The target was a metal-dependent phosphohydrolase from Cellvibrionales, or possibly one domain of it. The binding site ran across helices and loops, where exposed aromatic side chains lay among charged and polar ones.

Target sequence: MQHLAAKDIMKNGVLFAYEGWSIKYLGEFFRKHKITGAPVVASDHTLVGAVSVTDVFNFENADREHKLAKLKDYYQEAYALDFHAKDLENWSLSAEESCTVHQIMNPEVISVAPEVTVKEVCRTMVANGIHRVFVEKDGQVAGVISSSDILSLIAES

The starting design was a minibinder of 67 residues: PSKLAEQVKDEEEYKLALKEYDDQVKTFEQAAGLAKGNPEAKKKLEEAAEELKEEKEGLEEWWKKNN

Backbone model:
């Protein structure tokens, strides 16, 4: 019988990326902290997505026209501003330097409340085919649980 | 203090974060300049730039206090 809740086993102090960060800065953040992924938060620290080194790699390997299209879509969606590609050519920064974490993140975040049981955490991981789940309280990241964390707990019990 | 400040590991990262704020401000200001025919978008972009300036100040204050 599992008596433990997500909050009892989660890792605190989760490093997070802001959705407004440049992808260049995200890459430097991953390298500096020696991590391969992070939750993505809005400026008010609401959990809005997740991003990984694979997402950075895929973006860096995309051609310029794809990158410019993503940038154009961002400003249209966020600000109702319709750029032409030639308007972007007048910027001093490359498309990579102007594109943000929001544009490459996975916005479909799987999370659990802090009070759910470890059994329910496992069910969530299995149902969604995932190995990590965020613990979310009041819209914000409280922690993270990996499948290996749960295996370690079982191995020590 | 800013939650970003709590993640900054050392002075090299601090300086990179300051540069990131400066670059984001420049990007929003340039986008606002391109929004001449859309005053609502221009206002939102200018407000975003100003919010970033305030966040940068928060990071600088945290760094000074703790270093």
């Amino acid at each position: 019988m599992q008596h433990l809740a997500a909050k009892d086993i989660m890792k605190n102090g989760v490093l997070f990326a802001y959705e407004g960060w440049s992808i260049k800065y995200l890459g430097e953040f991953f390298r500096k902290h020696k991590i391969t992924g992070a939750p993505v938060v809005a400026s008010d620290h609401t959990l809005v997505g997740a991003v990984s080194v694979t997402d950075v790699f895929n973006f860096e390997n995309a051609d310029r026209e794809h990158k410019l299209a993503k940038l154009k879509d961002y400003y249209q969606e966020a600000y109702a501003l319709d750029f032409h590609a030639k308007d972007l050519e007048n910027w001093s920064l490359s498309a990579e330097e102007s594109c943000t974490v929001h544009q490459i993140m996975n916005p479909e975040v799987i999370s659990v409340a802090p009070e759910v049981t470890v059994k329910e955490v496992c069910r969530t991981m299995v149902a969604n085919g995932i190995h990590r789940v965020f613990v979310e309280k009041d819209g914000q990241v409280a922690g993270v649980i990996s499948s290996s964390d749960i295996l370690s707990l079982i191995a020590e019990s | 203090p800013s939650k970003l400040a709590e993640q900054v590991k050392d002075e090299e990262e601090y300086k990179l974060a300051l540069k990131e704020y400066d670059d984001q401000v420049k990007t929003f200001e340039q986008a606002a300049g391109l929004a001449k025919g859309n005053p609502e978008a221009k206002k939102k972009l200018e407000e975003a730039a100003e919010e970033l300036k305030e966040e940068k100040e928060g990071l600088e204050e945290w760094w000074k206090k703790n270093n």

All structures and outcomes here are unverified predictions from a model, not measurements. Each round mutated the best binder so far, called the reference.

At the start, the binder's first helix lay by the target's Phe16 and Trp21. Its second ran past the target's Lys32, His33 and Tyr25 toward Trp91, and its third met Tyr75 and Tyr79.

Round 1 tried p.Gln30Pro/p.Ala31Ser, and predicted affinity dropped sharply. Gln30 had rested on the target's Trp91 and hydrogen-bonded to Ser92, while Ala31 sat against the target's Tyr75. The variant could not be placed reliably. Proline may have disrupted the second helix, or serine may have been too polar for its spot.

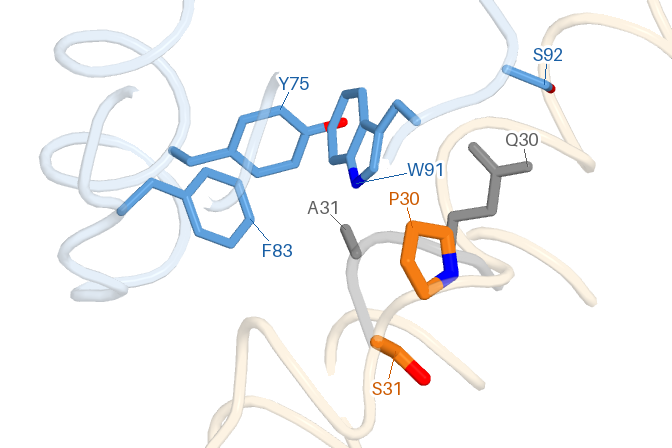
p.Gln30Pro/p.Ala31Ser laid onto the earlier pose, with old side chains gray, new ones orange and the target's Tyr75, Phe83, Trp91 and Ser92 blue. Here and below, any dashes link polar atoms that lie close in one sampled model; the text follows the consensus of the predictions, so the two can differ.

Round 2, p.Glu20Lys, probably made a worse binder, according to the model. Glu20, in the second helix, had hydrogen-bonded to both the side chain and backbone of the target's Ser22. Lysine leaned on the target's Trp21 and Tyr25 but lost those bonds, presumably because its amine cannot accept them.

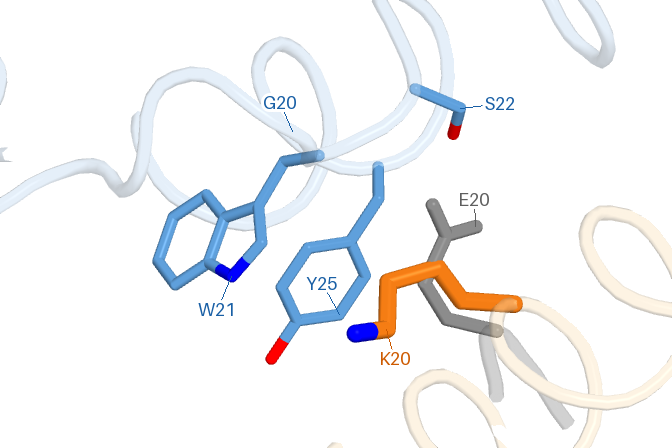
p.Glu20Lys by the target's Trp21, Ser22 and Tyr25.

With p.Asp23Arg in round 3, the binder was predicted to hold more tightly. Asp23, a turn further along, had only grazed the target's Leu93. Arginine hydrogen-bonded to the backbones of the target's Gly20 and Glu97 and packed against Ser22 and Glu97. Its reach and positive charge likely suited this acidic neighbor. The variant became the reference.

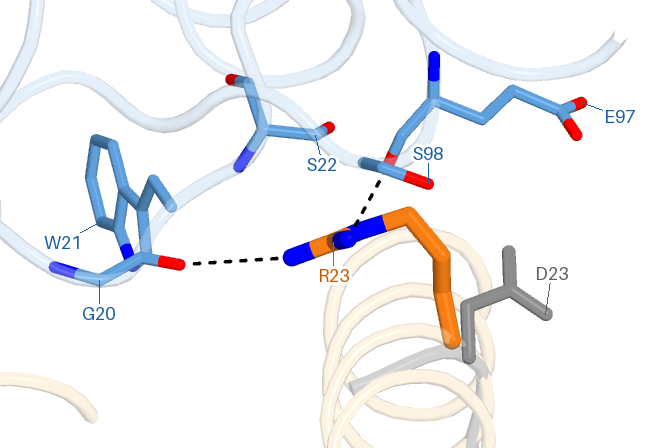
p.Asp23Arg by the target's Gly20, Ser22 and Glu97.

In round 4, p.Arg23Asp/p.Leu45Trp sent predicted binding far down, and no dependable pose emerged. The pair removed the arginine and enlarged a third-helix leucine that had nestled against the target's Tyr75 and Tyr79. Since the starting design had held a pose with Asp23, tryptophan probably added trouble of its own through bulk.

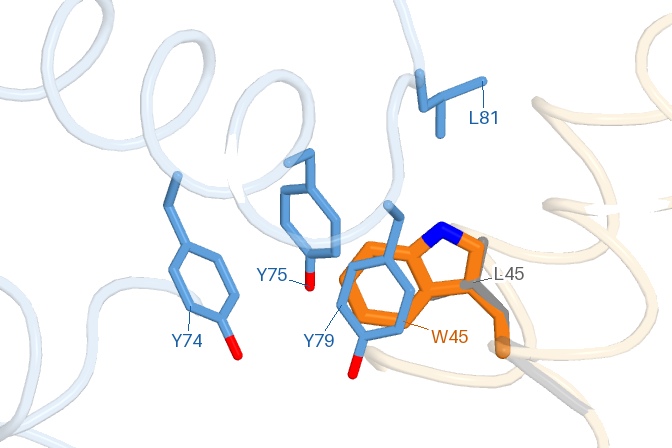
p.Leu45Trp laid onto the earlier pose, by the target's Tyr75 and Tyr79.

Round 5 introduced p.Gln30Leu, and predicted affinity rose. In the reference, Gln30 made only glancing contact with the target's Trp91. Leucine packed against both Trp91 and Leu93, plausibly a better match for that greasy patch. The first helix also shifted its contacts, with the binder's Leu4 reaching the target's Tyr25, and the binder's Lys3 and Glu6 meeting Tyr18. This became the reference.

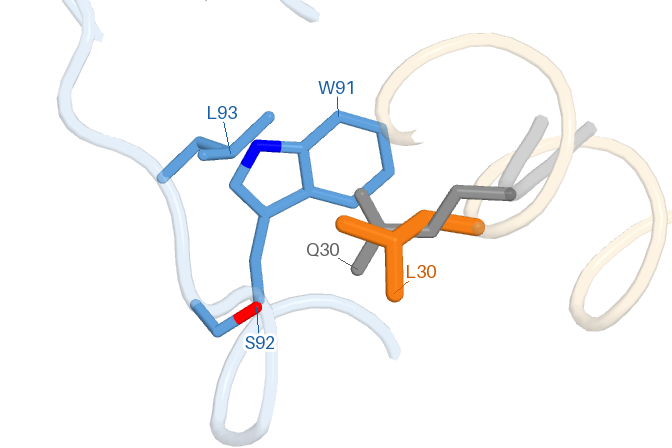
p.Gln30Leu by the target's Trp91, Ser92 and Leu93.

Round 6, p.Lys36Gln, was modelled as a neutral change. Neither residue at this loop position made lasting contact with the target, and the reference kept its lysine.

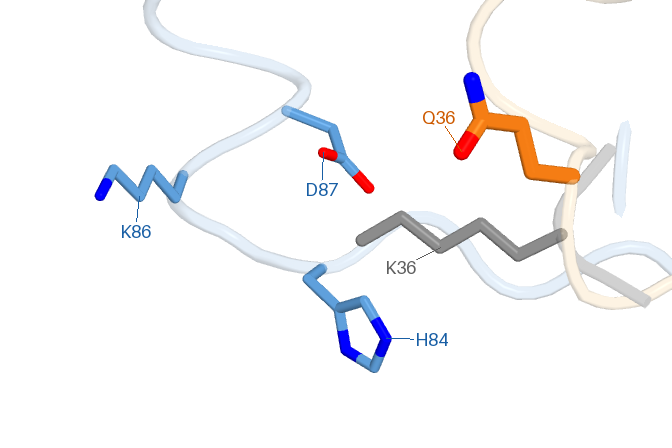
p.Lys36Gln near the target's His84, Lys86 and Asp87.

With p.Gln24Met in round 7, the binder was expected to bind far less tightly. Gln24, in the second helix, had brushed the target's Gly20, Trp21 and Ser22. Methionine pressed on the target's Tyr18, Gly20 and Trp21, but the first helix lost the contacts gained in round 5. Extra packing in one place may have displaced better packing in another.

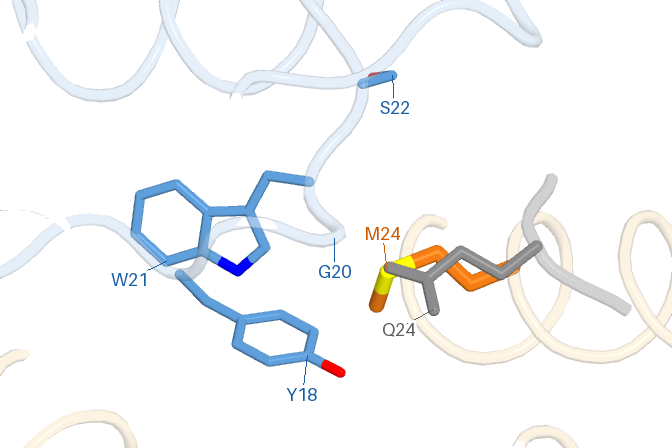
p.Gln24Met by the target's Tyr18, Gly20 and Trp21.

In round 8, p.Gln7Asn left predicted binding about level. Gln7, in the first helix, had lain against the target's Leu15 and Phe16 and hydrogen-bonded to the Phe16 backbone. The shorter asparagine touched the target's Trp21 instead, apparently an even trade. Gln7 stayed.

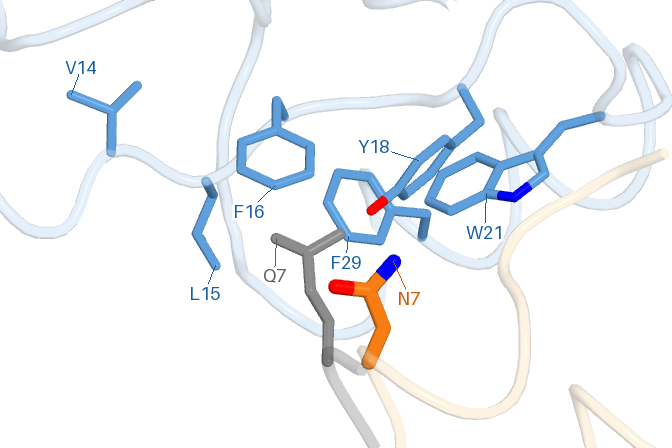
p.Gln7Asn by the target's Leu15, Phe16 and Trp21.

Round 9 brought p.Ala17Lys, and predicted affinity fell steeply. Ala17, in the second helix, had hardly touched the target's Tyr25, whereas lysine packed against it. The contacts did not explain the loss, though a long, charged side chain may be awkward there.

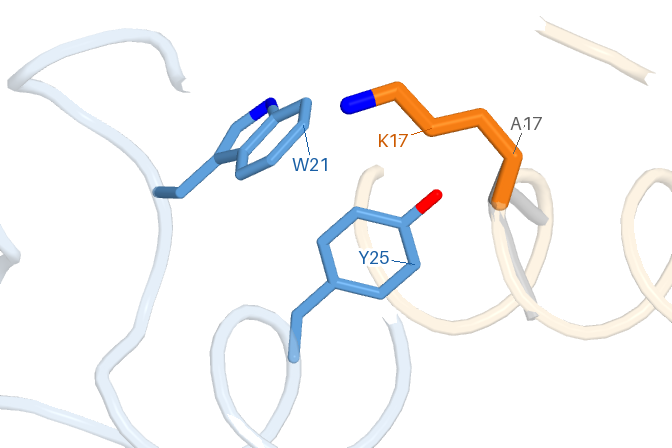
p.Ala17Lys by the target's Trp21 and Tyr25.

Round 10, p.Glu20Arg, gave a much worse binder in the model, with no trustworthy pose. Like lysine, arginine donates hydrogen bonds, so it probably could not replace glutamate's hold on the target's Ser22.

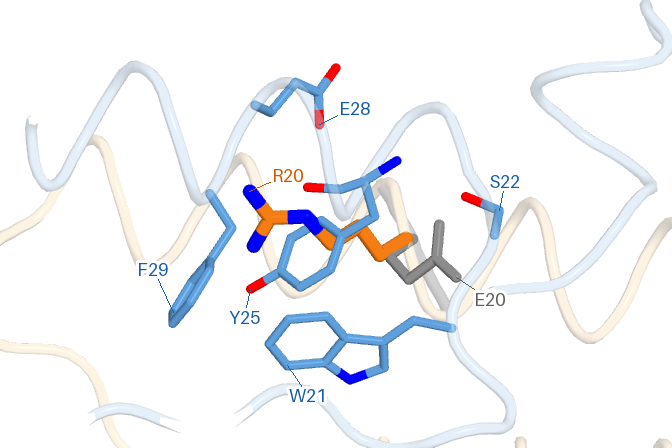
p.Glu20Arg laid onto the earlier pose, by the target's Ser22, Tyr25 and Glu28.

With p.Glu13Ala in round 11, the predicted grip loosened. Glu13, early in the second helix, had packed against the target's His33 and hydrogen-bonded to it. Alanine merely skimmed the target's Lys32, suggesting that the missing polar contact mattered.

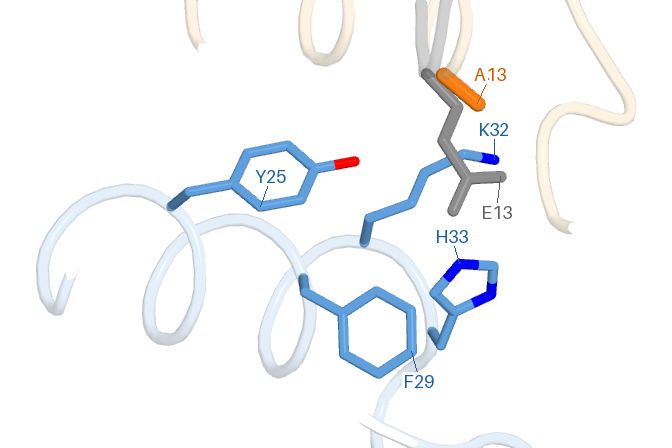
p.Glu13Ala by the target's Lys32 and His33.

In round 12, p.Glu13Leu lowered predicted binding a great deal, leaving the pose uncertain. Leucine offered more bulk than alanine but still no hydrogen bond for the target's His33. A greasy group likely sat poorly beside that histidine and Lys32.

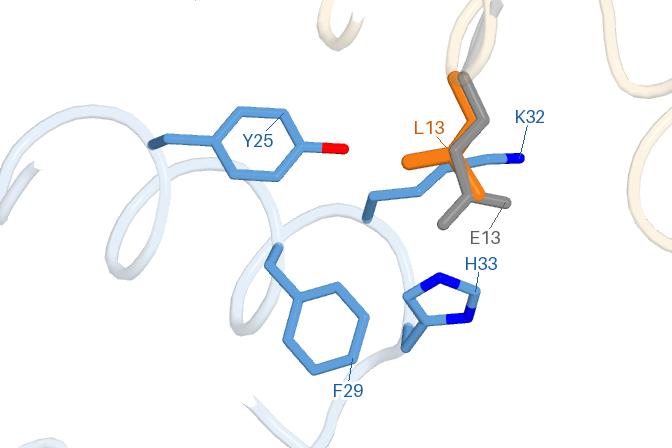
p.Glu13Leu laid onto the earlier pose, by the target's Phe29, Lys32 and His33.

Round 13 paired p.Gln24Leu/p.Leu45Ile, and computed affinity fell heavily. No convincing pose remained. Leucine put another hydrophobic side chain near the target's Gly20 to Ser22 loop, while isoleucine changed the shape facing Tyr75 and Tyr79. Either could have been responsible.

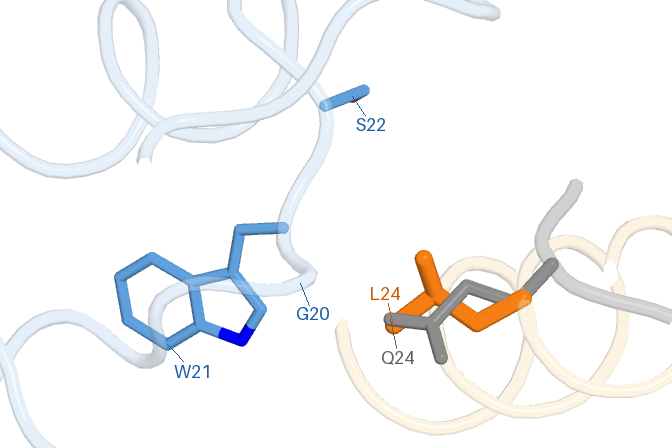
p.Gln24Leu by the target's Gly20, Trp21 and Ser22.

Round 14, p.Glu20Asn, was predicted to be a far worse binder. Asparagine still hydrogen-bonded to the target's Ser22 and touched Tyr25, but lost the bond to the Ser22 backbone. The first helix also let go of the target's Tyr18. Taken with lysine and arginine, this suggested that position 20 needed glutamate's combination of reach and acceptor oxygens.

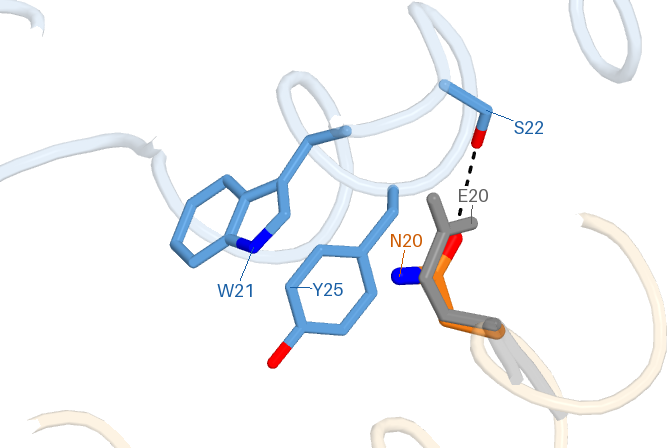
p.Glu20Asn by the target's Trp21, Ser22 and Tyr25.

With p.Glu6Gln/p.Glu13Asp in round 15, the binder was expected to bind more tightly. Gln6 preserved glutamate's hydrogen bonds to the target's Tyr18 and His45. Asp13 kept the bond to the target's His33 and added packing and a salt bridge with Lys32, while the binder's Glu12 lost its own bridge to that lysine. The shorter acid may have been better placed, but neither mutation was tested alone. Both entered the reference.

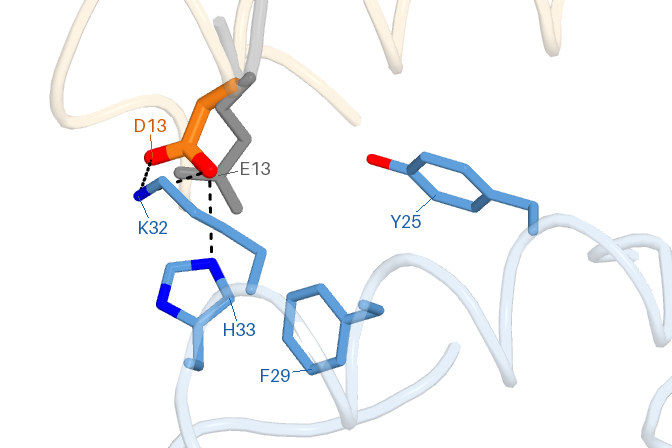
p.Glu13Asp by the target's Lys32 and His33.

In round 16, p.Leu30Ile left predicted binding roughly unchanged. Isoleucine covered the target's Trp91 and Leu93 as leucine had, so the patch seemed to accept either branched shape. Leu30 was retained.

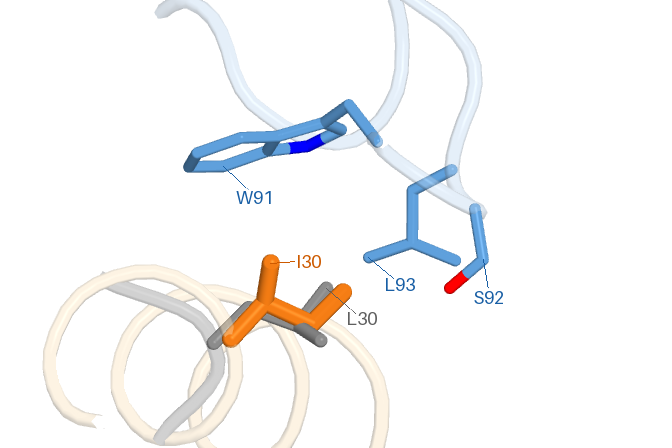
p.Leu30Ile by the target's Trp91 and Leu93.

Round 17 tried p.Leu4Ala/p.Lys9Ser, and predicted affinity dropped markedly. Leu4, in the first helix, had packed against the target's Trp21 and Tyr25, and alanine held neither. In the following loop, Lys9 had brushed the target's Leu15 and His33, while serine brushed Lys32. Losing the aromatic packing seemed the likelier cause, though the two were not separated.

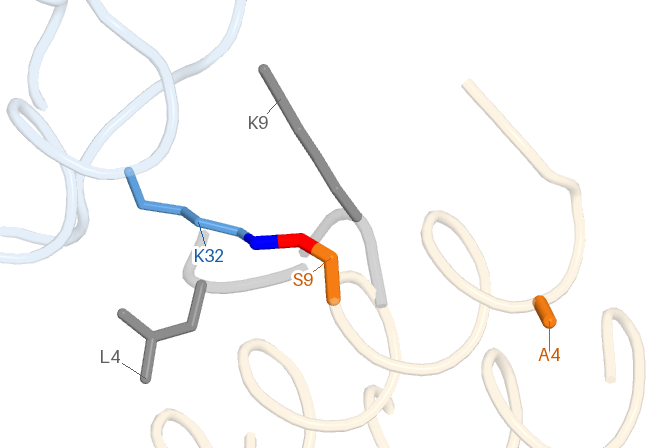
p.Leu4Ala/p.Lys9Ser, with the old binder laid onto the new pose and the target's Lys32 drawn.

Round 18, p.Glu12Tyr/p.Arg23His, was modelled as a much poorer binder. Tyr12 kept glutamate's packing on the target's Lys32 and added a hydrogen bond to Glu28. In the reference, Arg23 lay against the target's Lys24 and Glu97 and formed a salt bridge with Glu28, whereas histidine scarcely reached Glu97. The binder's Asp13 also lost its bond to the target's His33. A shorter, mostly neutral residue at 23 was a plausible culprit, but tyrosine could have contributed.

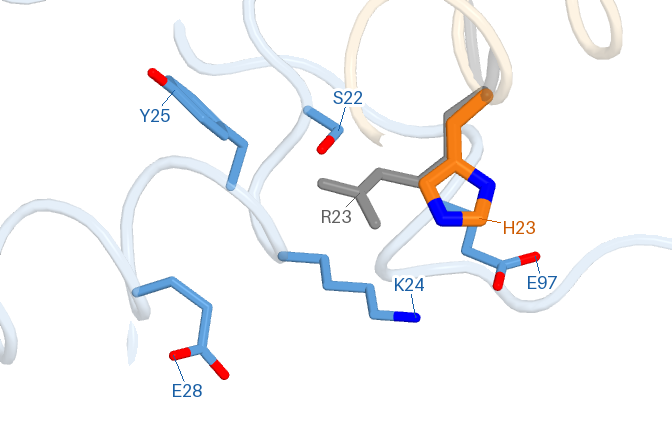
p.Arg23His by the target's Lys24, Glu28 and Glu97.

The best design overall came from round 15 and carried p.Glu6Gln/p.Glu13Asp/p.Asp23Arg/p.Gln30Leu. It was predicted to bind far better than the start, with a confidently modelled interface.

Final sequence: PSKLAQQVKDEEDYKLALKEYDRQVKTFELAAGLAKGNPEAKKKLEEAAEELKEEKEGLEEWWKKNN

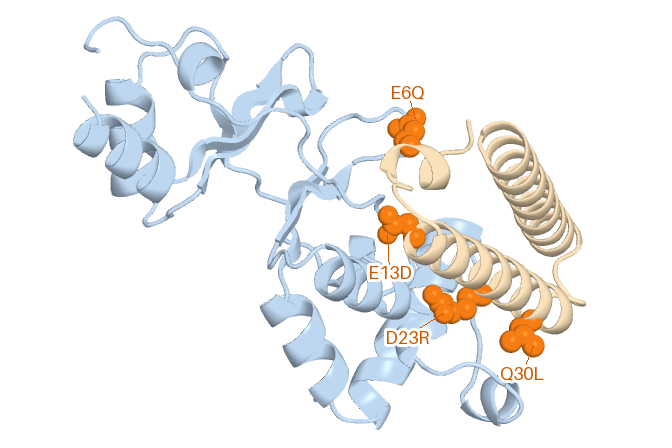
The whole final complex, with the target pale blue, the binder pale orange and side chains that differ from the start as orange spheres.

For this target, the predictions favored well-placed polar residues along the binder's second helix: glutamate at 20 for the target's Ser22, an acid at 13 for His33 and Lys32, and arginine at 23 for Glu28 and Glu97. Aspartate at 13 did best, in company with glutamine at 6, which bonded to the target's Tyr18 and His45.

On either side, they favored aliphatic packing against aromatic rings: leucine or isoleucine at 30 for the target's Trp91 and Leu93, and probably leucine at 4 for Trp21 and Tyr25 and at 45 for Tyr75 and Tyr79. The binder's Phe28, Ala31 and Leu34 also packed against target aromatics, though none was varied alone. Positions 7 and 36 each tolerated a polar swap.

The predictions argued against basic residues or asparagine at 20, lysine at 17, nonpolar residues at 13 or 24 and tryptophan at 45. Proline at 30 and histidine at 23 were also suspect, though each appeared only alongside another mutation.